Refining a nanobody against a Halobacterium proteinase inhibitor

The target is an intracellular proteinase inhibitor from Halobacterium, or possibly one domain of it: MLDASVTASVVDGDLELAFTVRNTGDEPVECSFRDGQRVDAVAERDDDSERDADEVWRYGDGRLFSMALGTETIPTGGEATFDATWHDPDPGEYRVRVWLAATDADASAETRVSVA

The starting binder is a nanobody of 123 residues: QVQLVESGGGLVQAGGSLRLSCAASGRTFSNFNMAWFRQAPGKEREFVAAVFGSNMRVYADSVKGRFTISRDNAKNTVFLQMNSLKPEDTAVYYCAAADEDSFTSRRYEFEYWGQGTQVTVSS

Computed backbone of the complex, before any changes:
Amino acid sequence: MLDASVTASVVDGDLELAFTVRNTGDEPVECSFRDGQRVDAVAERDDDSERDADEVWRYGDGRLFSMALGTETIPTGGEATFDATWHDPDPGEYRVRVWLAATDADASAETRVSVA
Amino acid sequence: QVQLVESGGGLVQAGGSLRLSCAASGRTFSNFNMAWFRQAPGKEREFVAAVFGSNMRVYADSVKGRFTISRDNAKNTVFLQMNSLKPEDTAVYYCAAADEDSFTSRRYEFEYWGQGTQVTVSS
């Protein structure tokens, strides 16, 4: 069983995300990946619009990933961590979602952040 | 041919910190998954932490929240920052590396190993 959390903070004008996936079960968890990408993330403006908000930032956009299939194991009671940076975001209120890009395991988290 | 050399070990009091380094040579460092293992006297070598690709870091239960693995591809170096050290962290710490392709071939063992650096935590 995987549990996940994300924190967001503004450091030197950049939005820093720390995403943690914890194996709370009693066996190791293998995660399979179609390529070198391990996580993805989106940011959307956090308003009361009933329409789908367009994403204003996507972690995976413009990044190069290995084409190799991957398998990574999170040991029993262990954890995996991932860092991501959104450089120089416009001021605003945002909802940020981060998820493990695994094909056979589910781990995601969401947080709200204010950029001044 | 990949060579790994650990440094930064030593004697430290419980509650203290150490930073281990592992310098890699011989090939492009960014193509390897890197890990730290440790072996205490009379015990089997155990997994401590790994960095897979450039962004995924995995920790054993016994060290999560206290140890941080990181890598600097420009310097071909992987680090282990060890905080809040306990006497049970006393061990020889080994740097290990595996080709990224080894993970996709259903192998979970590291191909290259350093000679180790001693960490001793006194109570």
């Amino acid at each position: 069983m995987l549990d996940a959390s994300v924190t967001a903070s503004v450091v030197d004008g950049d939005l820093e995300l720390a995403f943690t996936v914890r194996n709370t079960g009693d066996e190791p968890v293998e995660c399979s990946f179609r390529d070198g990408q391990r996580v993805d993330a989106v940011a959307e403006r956090d308003d009361d619009s009933e329409r789908d908000a367009d994403e204003v930032w996507r972690y995976g956009d413009g990044r190069l990933f290995s084409m190799a299939l991957g398998t990574e194991t999170i040991p029993t009671g262990g954890e995996a961590t991932f860092d991501a940076t959104w450089h120089d975001p416009d001021p605003g209120e945002y909802r940020v979602r981060v998820w493990l890009a695994a094909t056979d395991a589910d781990a995601s988290a969401e947080t709200r952040v204010s950029v001044a | 041919q990949v060579q790994l050399v650990e440094s930064g070990g030593g004697l430290v009091q419980a509650g203290g910190s150490l930073r281990l380094s592992c310098a890699a040579s011989g090939r492009t460092f960014s193509n390897f998954n890197m890990a730290w293992f440790r072996q205490a006297p009379g015990k089997e070598r155990e997994f401590v932490a790994a960095v897979f690709g450039s962004n995924m870091r995995v920790y054993a239960d016994s060290v999560k929240g206290r140890f941080t693995i990181s890598r600097d591809n420009a310097k071909n170096t992987v680090f282990l920052q060890m905080n809040s050290l306990k006497p049970e962290d006393t061990a020889v710490y080994y740097c290990a590396a595996a080709d990224e392709d080894s993970f996709t071939s259903r192998r979970y063992e590291f191909e290259y190993w350093g000679q180790g650096t001693q960490v001793t935590v006194s109570s």

The site lies mainly along two target strands, Gly70 to Thr73 and Gly77 to Asp83, with the loop between them and nearby Arg38. Residues are numbered sequentially along each chain, not by an antibody scheme. All structures and outcomes described here are computed, and none has been measured.

The nanobody starts out relying on its second binding loop, CDR2. Its Arg57 and Tyr59 form backbone hydrogen bonds with target Thr81 and Glu79, much as neighbouring strands do in a sheet. From the binder's framework, Phe47 rests on target Pro75, while Asp61 and Lys64 meet target Gly77. Each candidate carries one or two swaps in the binder and is compared with the baseline, the best design so far.

The first candidate, Met56Thr in CDR2, is a far better predicted binder and becomes the baseline. The methionine lay against target Arg38, Glu72 and Phe82. The shorter threonine gives up Arg38 but keeps the other contacts and adds a hydrogen bond to Glu72. Its neighbours gain too: binder Ser54 now touches Arg38 and bonds to Glu72, and binder Asn55 gains a bond to target Asp83. A compact hydroxyl side chain seems to satisfy the glutamate while letting the loop settle.

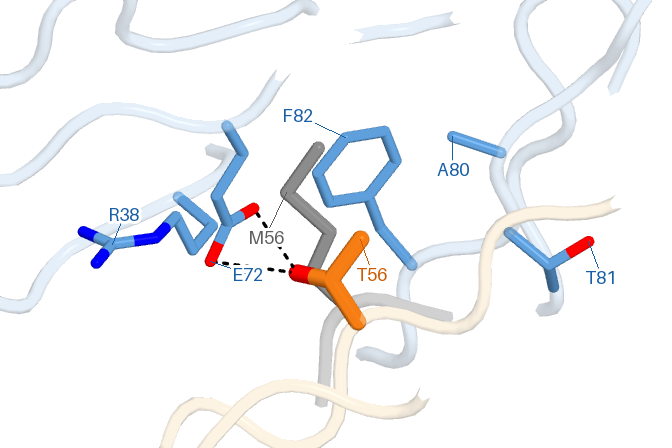
Met56Thr near target Arg38, Glu72 and Phe82, with the old side chain in gray, the new one in orange and target residues in blue. Here and below, any dashes link polar atoms that lie close in one sampled model; a bond that most other predictions lack is treated as absent in the text.

Combining Thr56Asp with Tyr108Ser, in the third binding loop, CDR3, gives a much poorer predicted binder, with no reliable placement on the target. Aspartate would put a negative charge where threonine donated a hydrogen bond to target Glu72. Binder Tyr108 only grazed target Thr73 and Pro75, so repulsion at 56 is a plausible cause, but the pair cannot separate the two effects.

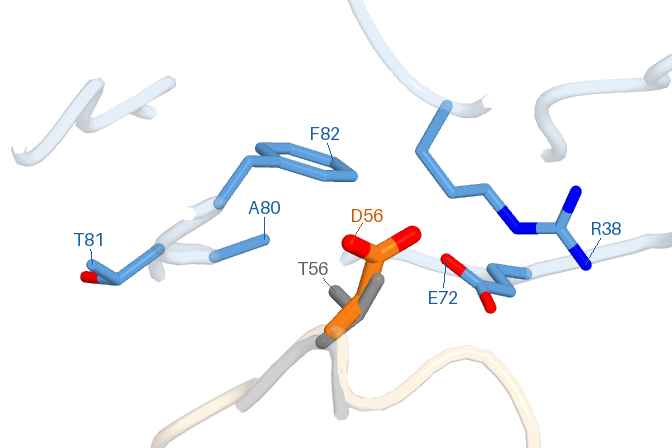
Thr56Asp laid onto the baseline pose, near target Arg38, Glu72 and Phe82.

With Arg57Asn and Tyr59Asn together, the nanobody is expected to be a far weaker binder, and its position becomes uncertain. Arginine lay along target Thr81 and formed a salt bridge with Asp83, while tyrosine rested against target Glu79. Asparagine could still make the backbone bonds in principle, but it has neither the charge of one nor the broad ring of the other. Either loss could be responsible.

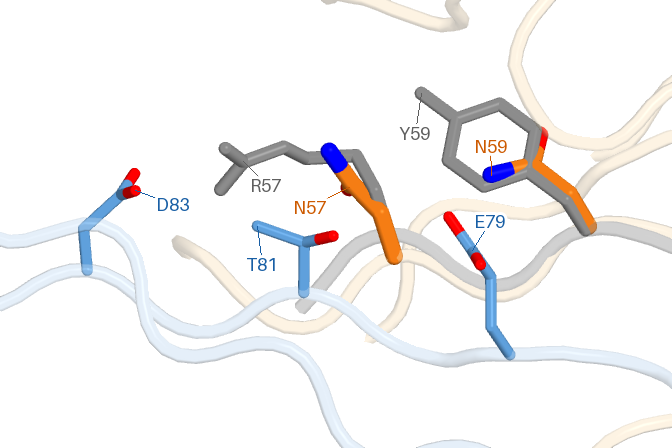
Arg57Asn and Tyr59Asn laid onto the baseline pose, beside target Glu79, Thr81 and Asp83.

Arg57Lys alone also makes a far poorer predicted binder. Lysine keeps the positive charge, yet no convincing complex forms. Charge is apparently not enough: arginine reaches farther and ends in a flat guanidinium group that can share several hydrogen bonds with a carboxylate such as target Asp83.

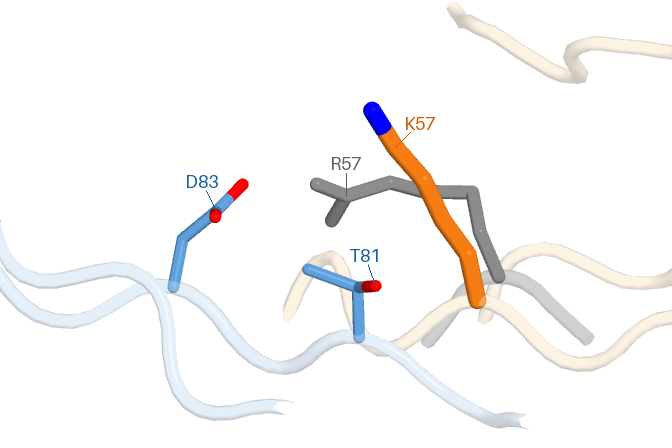
Arg57Lys beside target Thr81 and Asp83.

Next come Thr56Ile and Tyr108Asp, which together are expected to give a much weaker binder. The model cannot place this candidate with any assurance. Isoleucine branches like threonine but has no hydroxyl for target Glu72, and aspartate replaces a CDR3 ring with a charge. How the cost divides between them is unknown.

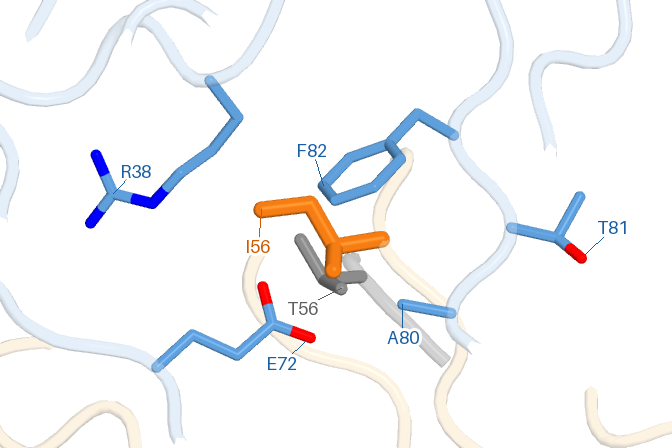
Thr56Ile near target Arg38, Glu72 and Phe82.

Ser54Ala, in CDR2, yields a far poorer predicted binder that has no settled position. The serine touched target Arg38 and hydrogen-bonded to Glu72. Alanine differs only by the missing hydroxyl, which suggests that this small polar group matters greatly here.

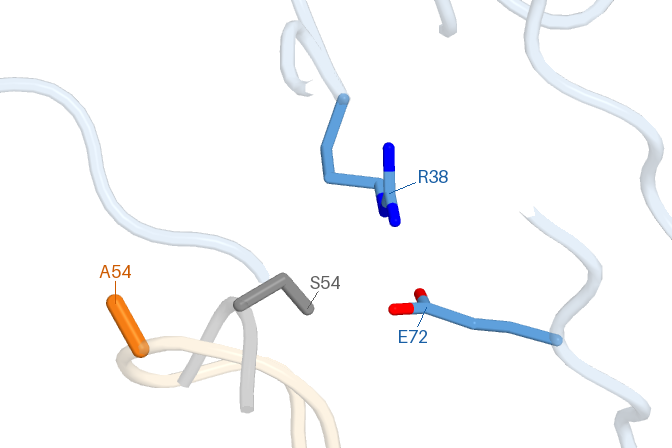
Ser54Ala laid onto the baseline pose, near target Arg38 and Glu72.

The candidate with Thr56Gln is expected to be a far weaker binder, again without a dependable pose. This time position 56 changes alone. Glutamine can donate hydrogen bonds, but its amide sits farther from the backbone than threonine's hydroxyl. The space by target Glu72 and Phe82 probably calls for a donor on a short side chain.

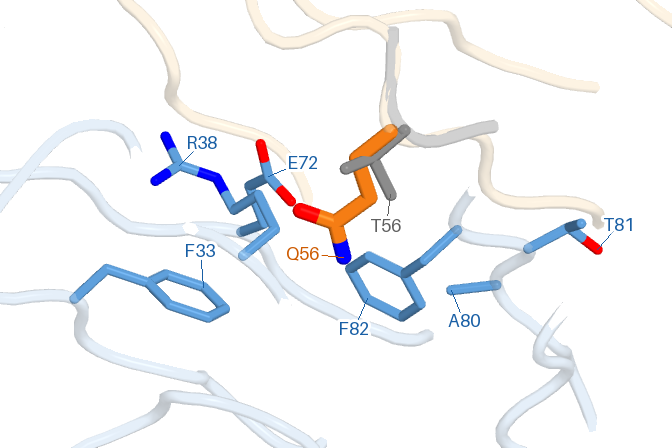
Thr56Gln laid onto the baseline pose, among target Phe33, Arg38, Glu72 and Phe82.

Ser54Lys produces a much poorer predicted binder, and the model finds no clear way to dock it. A lysine might in principle pair with target Glu72, but the serine also lay against target Arg38. A long, positive side chain may crowd that spot and repel the arginine.

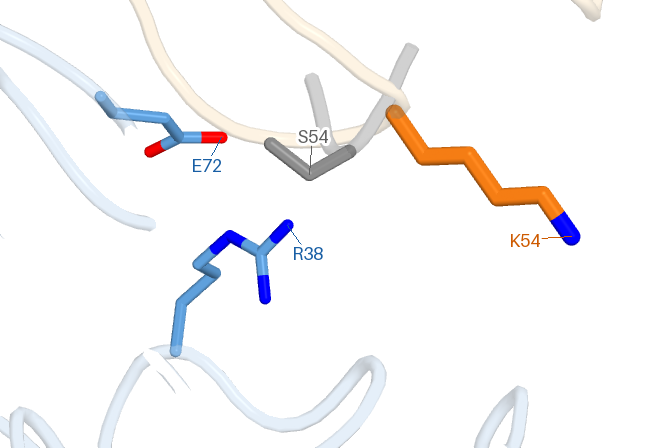
Ser54Lys laid onto the baseline pose, near target Arg38 and Glu72.

For Arg57Ile, the prediction is a far weaker binder with no trustworthy placement. Isoleucine generally suits strands and might cover target Thr81, but it cannot form the salt bridge with Asp83. The outcome fits the idea that arginine's tip helps hold this edge of the interface.

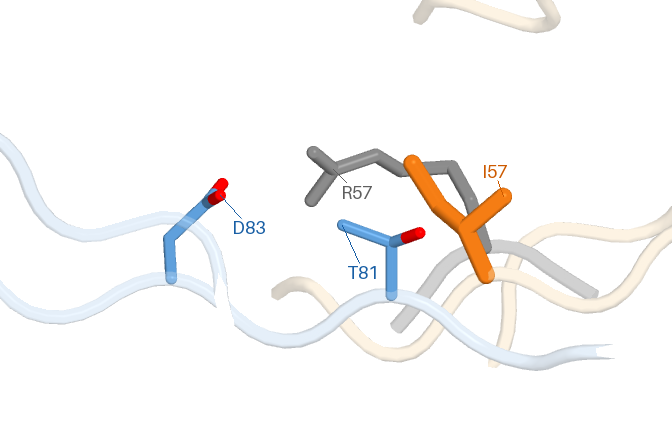
Arg57Ile laid onto the baseline pose, beside target Thr81 and Asp83.

Tyr108Glu is a poorer predicted binder. The tyrosine only brushed target Thr73 and Pro75, and the glutamate makes no lasting contact. Elsewhere, binder Ser54 loses touch with target Arg38, and binder Lys64 with target Gly78. The ring may help indirectly by supporting CDR3, although the contacts do not establish this. The result also cautions against blaming position 56 alone for the earlier pairs that changed Tyr108.

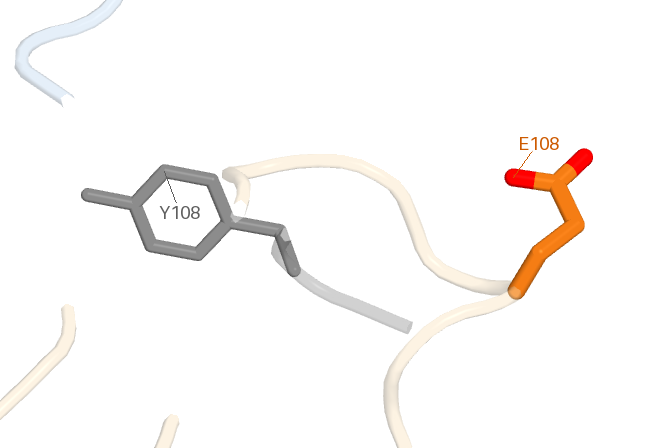
Tyr108Glu with the old binder laid onto the new pose, and no target residue close enough to draw.

Two adjacent CDR2 swaps, Phe52Thr and Gly53Thr, give a better predicted binder, and both enter the baseline. The local contacts do not explain the gain. Phe52 lay against target Glu72, which Thr52 hardly reaches, and position 53 has no steady contact before or after. Binder Ser54 also loosens from target Arg38. However, Phe103 in CDR3 gains a backbone hydrogen bond with target Thr71, so the pair may let that loop approach the strand. Neither swap can be credited alone.

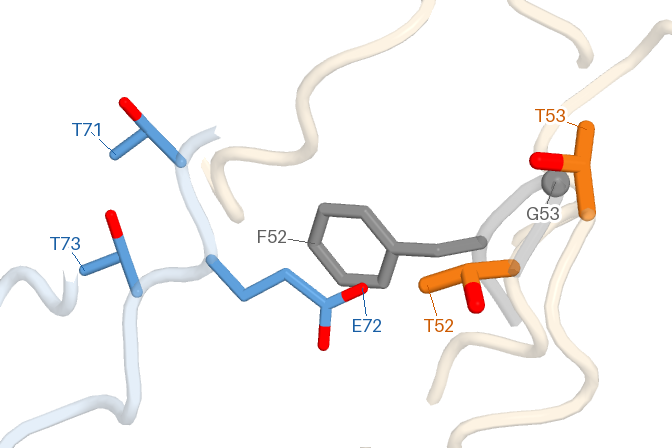
Phe52Thr and Gly53Thr near target Thr71, Glu72 and Thr73.

On this new baseline, Ser54Asp is expected to be a far weaker binder, with no well-defined complex. The serine now only skims target Arg38 and Glu72, yet replacing it is still costly. Aspartate could attract the arginine but would also face the glutamate's negative charge. Taken with alanine and lysine, this suggests that a small, neutral, polar residue best fits between the opposite charges.

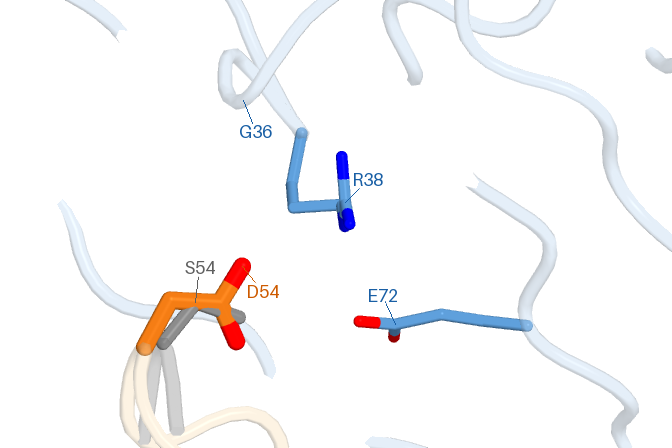
Ser54Asp laid onto the baseline pose, near target Gly36, Arg38 and Glu72.

Tyr59Glu gives a much poorer predicted binder. The backbone hydrogen bond with target Glu79 survives, but the ring that rested on that residue is replaced by a nearby like charge, and the nanobody shifts. Lost surface contact and repulsion probably both contribute. Keeping a backbone bond does not make the side chain expendable.

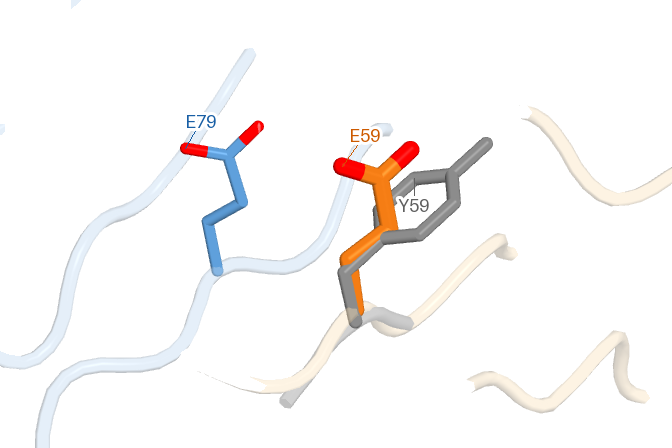
Tyr59Glu beside target Glu79.

A far weaker binder is also predicted for Arg57Gln, whose placement is unresolved. Glutamine is polar and fairly long, but it is neutral and cannot reproduce the salt bridge to target Asp83. With lysine and isoleucine also falling short, arginine's combination of reach, shape and charge appears to be what counts.

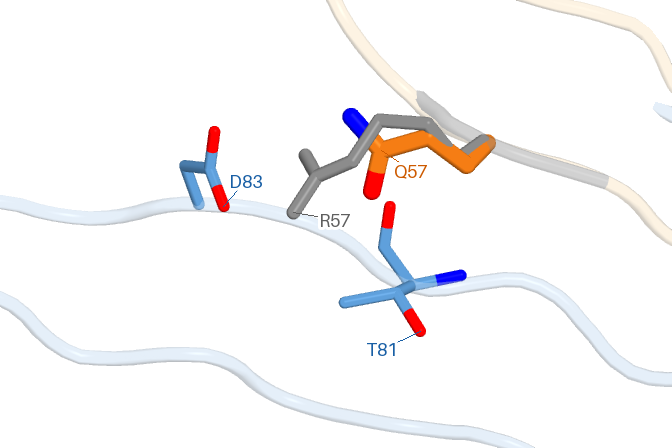
Arg57Gln laid onto the baseline pose, beside target Thr81 and Asp83.

Val58Ile, in CDR2, is expected to be a stronger binder and joins the baseline. Valine by now touches only target Pro75, whereas isoleucine, one carbon larger, also reaches Ala80 and seems to fill this nonpolar patch better. Binder Thr52 now lies against target Glu72 and hydrogen-bonds to it, and binder Ser54 bonds to target Arg38. Binder Arg57 gives up its side-on contact with target Thr81 but keeps the backbone bond and the salt bridge.

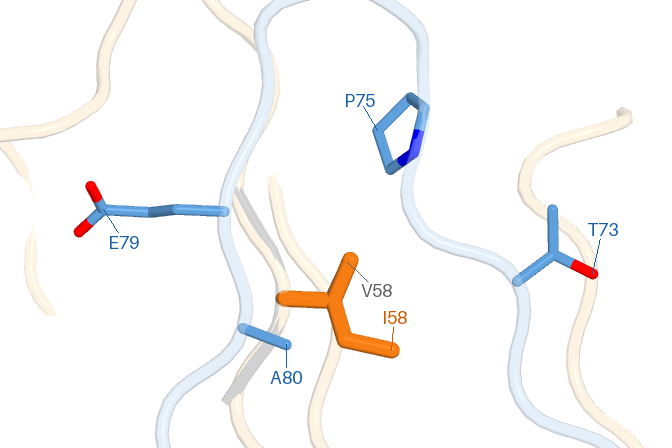
Val58Ile near target Thr73, Pro75, Glu79 and Ala80.

In CDR3, Ser102Asp makes a poorer predicted binder. The serine sat against target Thr71 and hydrogen-bonded to both its backbone and side chain, while aspartate holds no steady contact. Binder Phe103 loses its backbone bond to Thr71, and binder Ser54 lets go of target Arg38, although binder Arg57 regains contact with target Thr81. Serine's hydroxyl can donate a hydrogen bond where a carboxylate cannot, which may be what secures this loop.

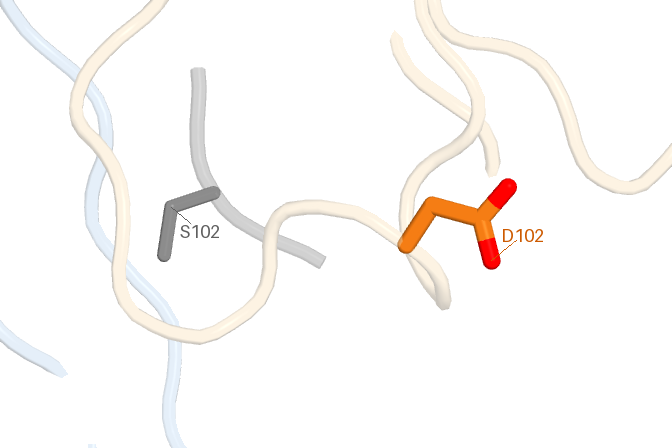
Ser102Asp with the old binder laid onto the new pose, and no target residue close enough to draw.

Ser105Tyr, also in CDR3, leaves predicted binding about the same, and the baseline keeps its serine. That serine only just reached target Pro75, whereas the tyrosine lies against Pro28, Thr73 and Pro75. The contacts do not reveal why the extra surface brings no gain.

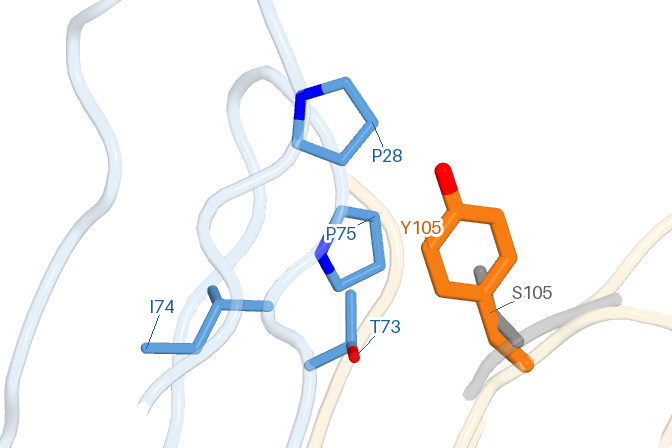
Ser105Tyr near target Pro28, Thr73, Ile74 and Pro75.

The best design overall carries Phe52Thr, Gly53Thr, Met56Thr and Val58Ile. It is a far better predicted binder than the starting nanobody, and its interface is modelled with confidence. Its sequence is: QVQLVESGGGLVQAGGSLRLSCAASGRTFSNFNMAWFRQAPGKEREFVAAVTTSNTRIYADSVKGRFTISRDNAKNTVFLQMNSLKPEDTAVYYCAAADEDSFTSRRYEFEYWGQGTQVTVSS

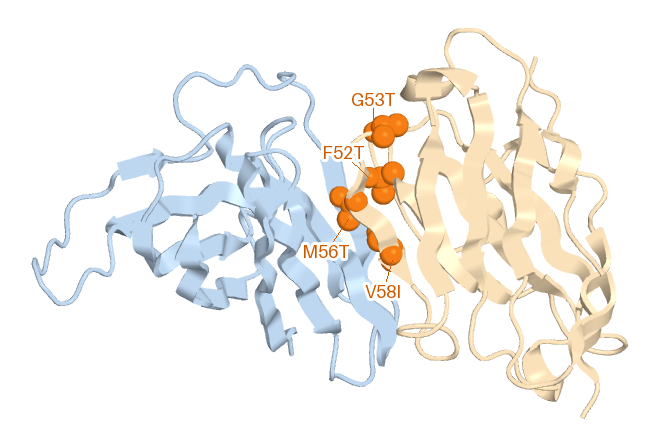
The final complex, with the target in pale blue, the binder in pale orange and the side chains that differ from the start as orange spheres.

The predictions favor a binder that pairs its backbone with both target strands: Arg57 and Tyr59 with target Thr81 and Glu79, and Phe103 with target Thr71 and Thr73. They favor arginine at binder position 57 for target Asp83, and the tyrosine ring at 59 over target Glu79. Around target Glu72 and Arg38 they favor small hydroxyl side chains, namely Thr56, Ser54 and Thr52, the last tested only together with Thr53. Binder Ser102 plays a similar part at target Thr71. The nonpolar patch at target Pro75 and Ala80 suits isoleucine at 58, with binder Phe47 alongside.

The predictions argue against acidic residues at binder positions 54, 59, 102 and 108, and probably at 56. They also discourage long side chains at 54 and 56, removal of the hydroxyl at 54, and substitutes for Arg57, even lysine. Added bulk at 105 brings no predicted benefit.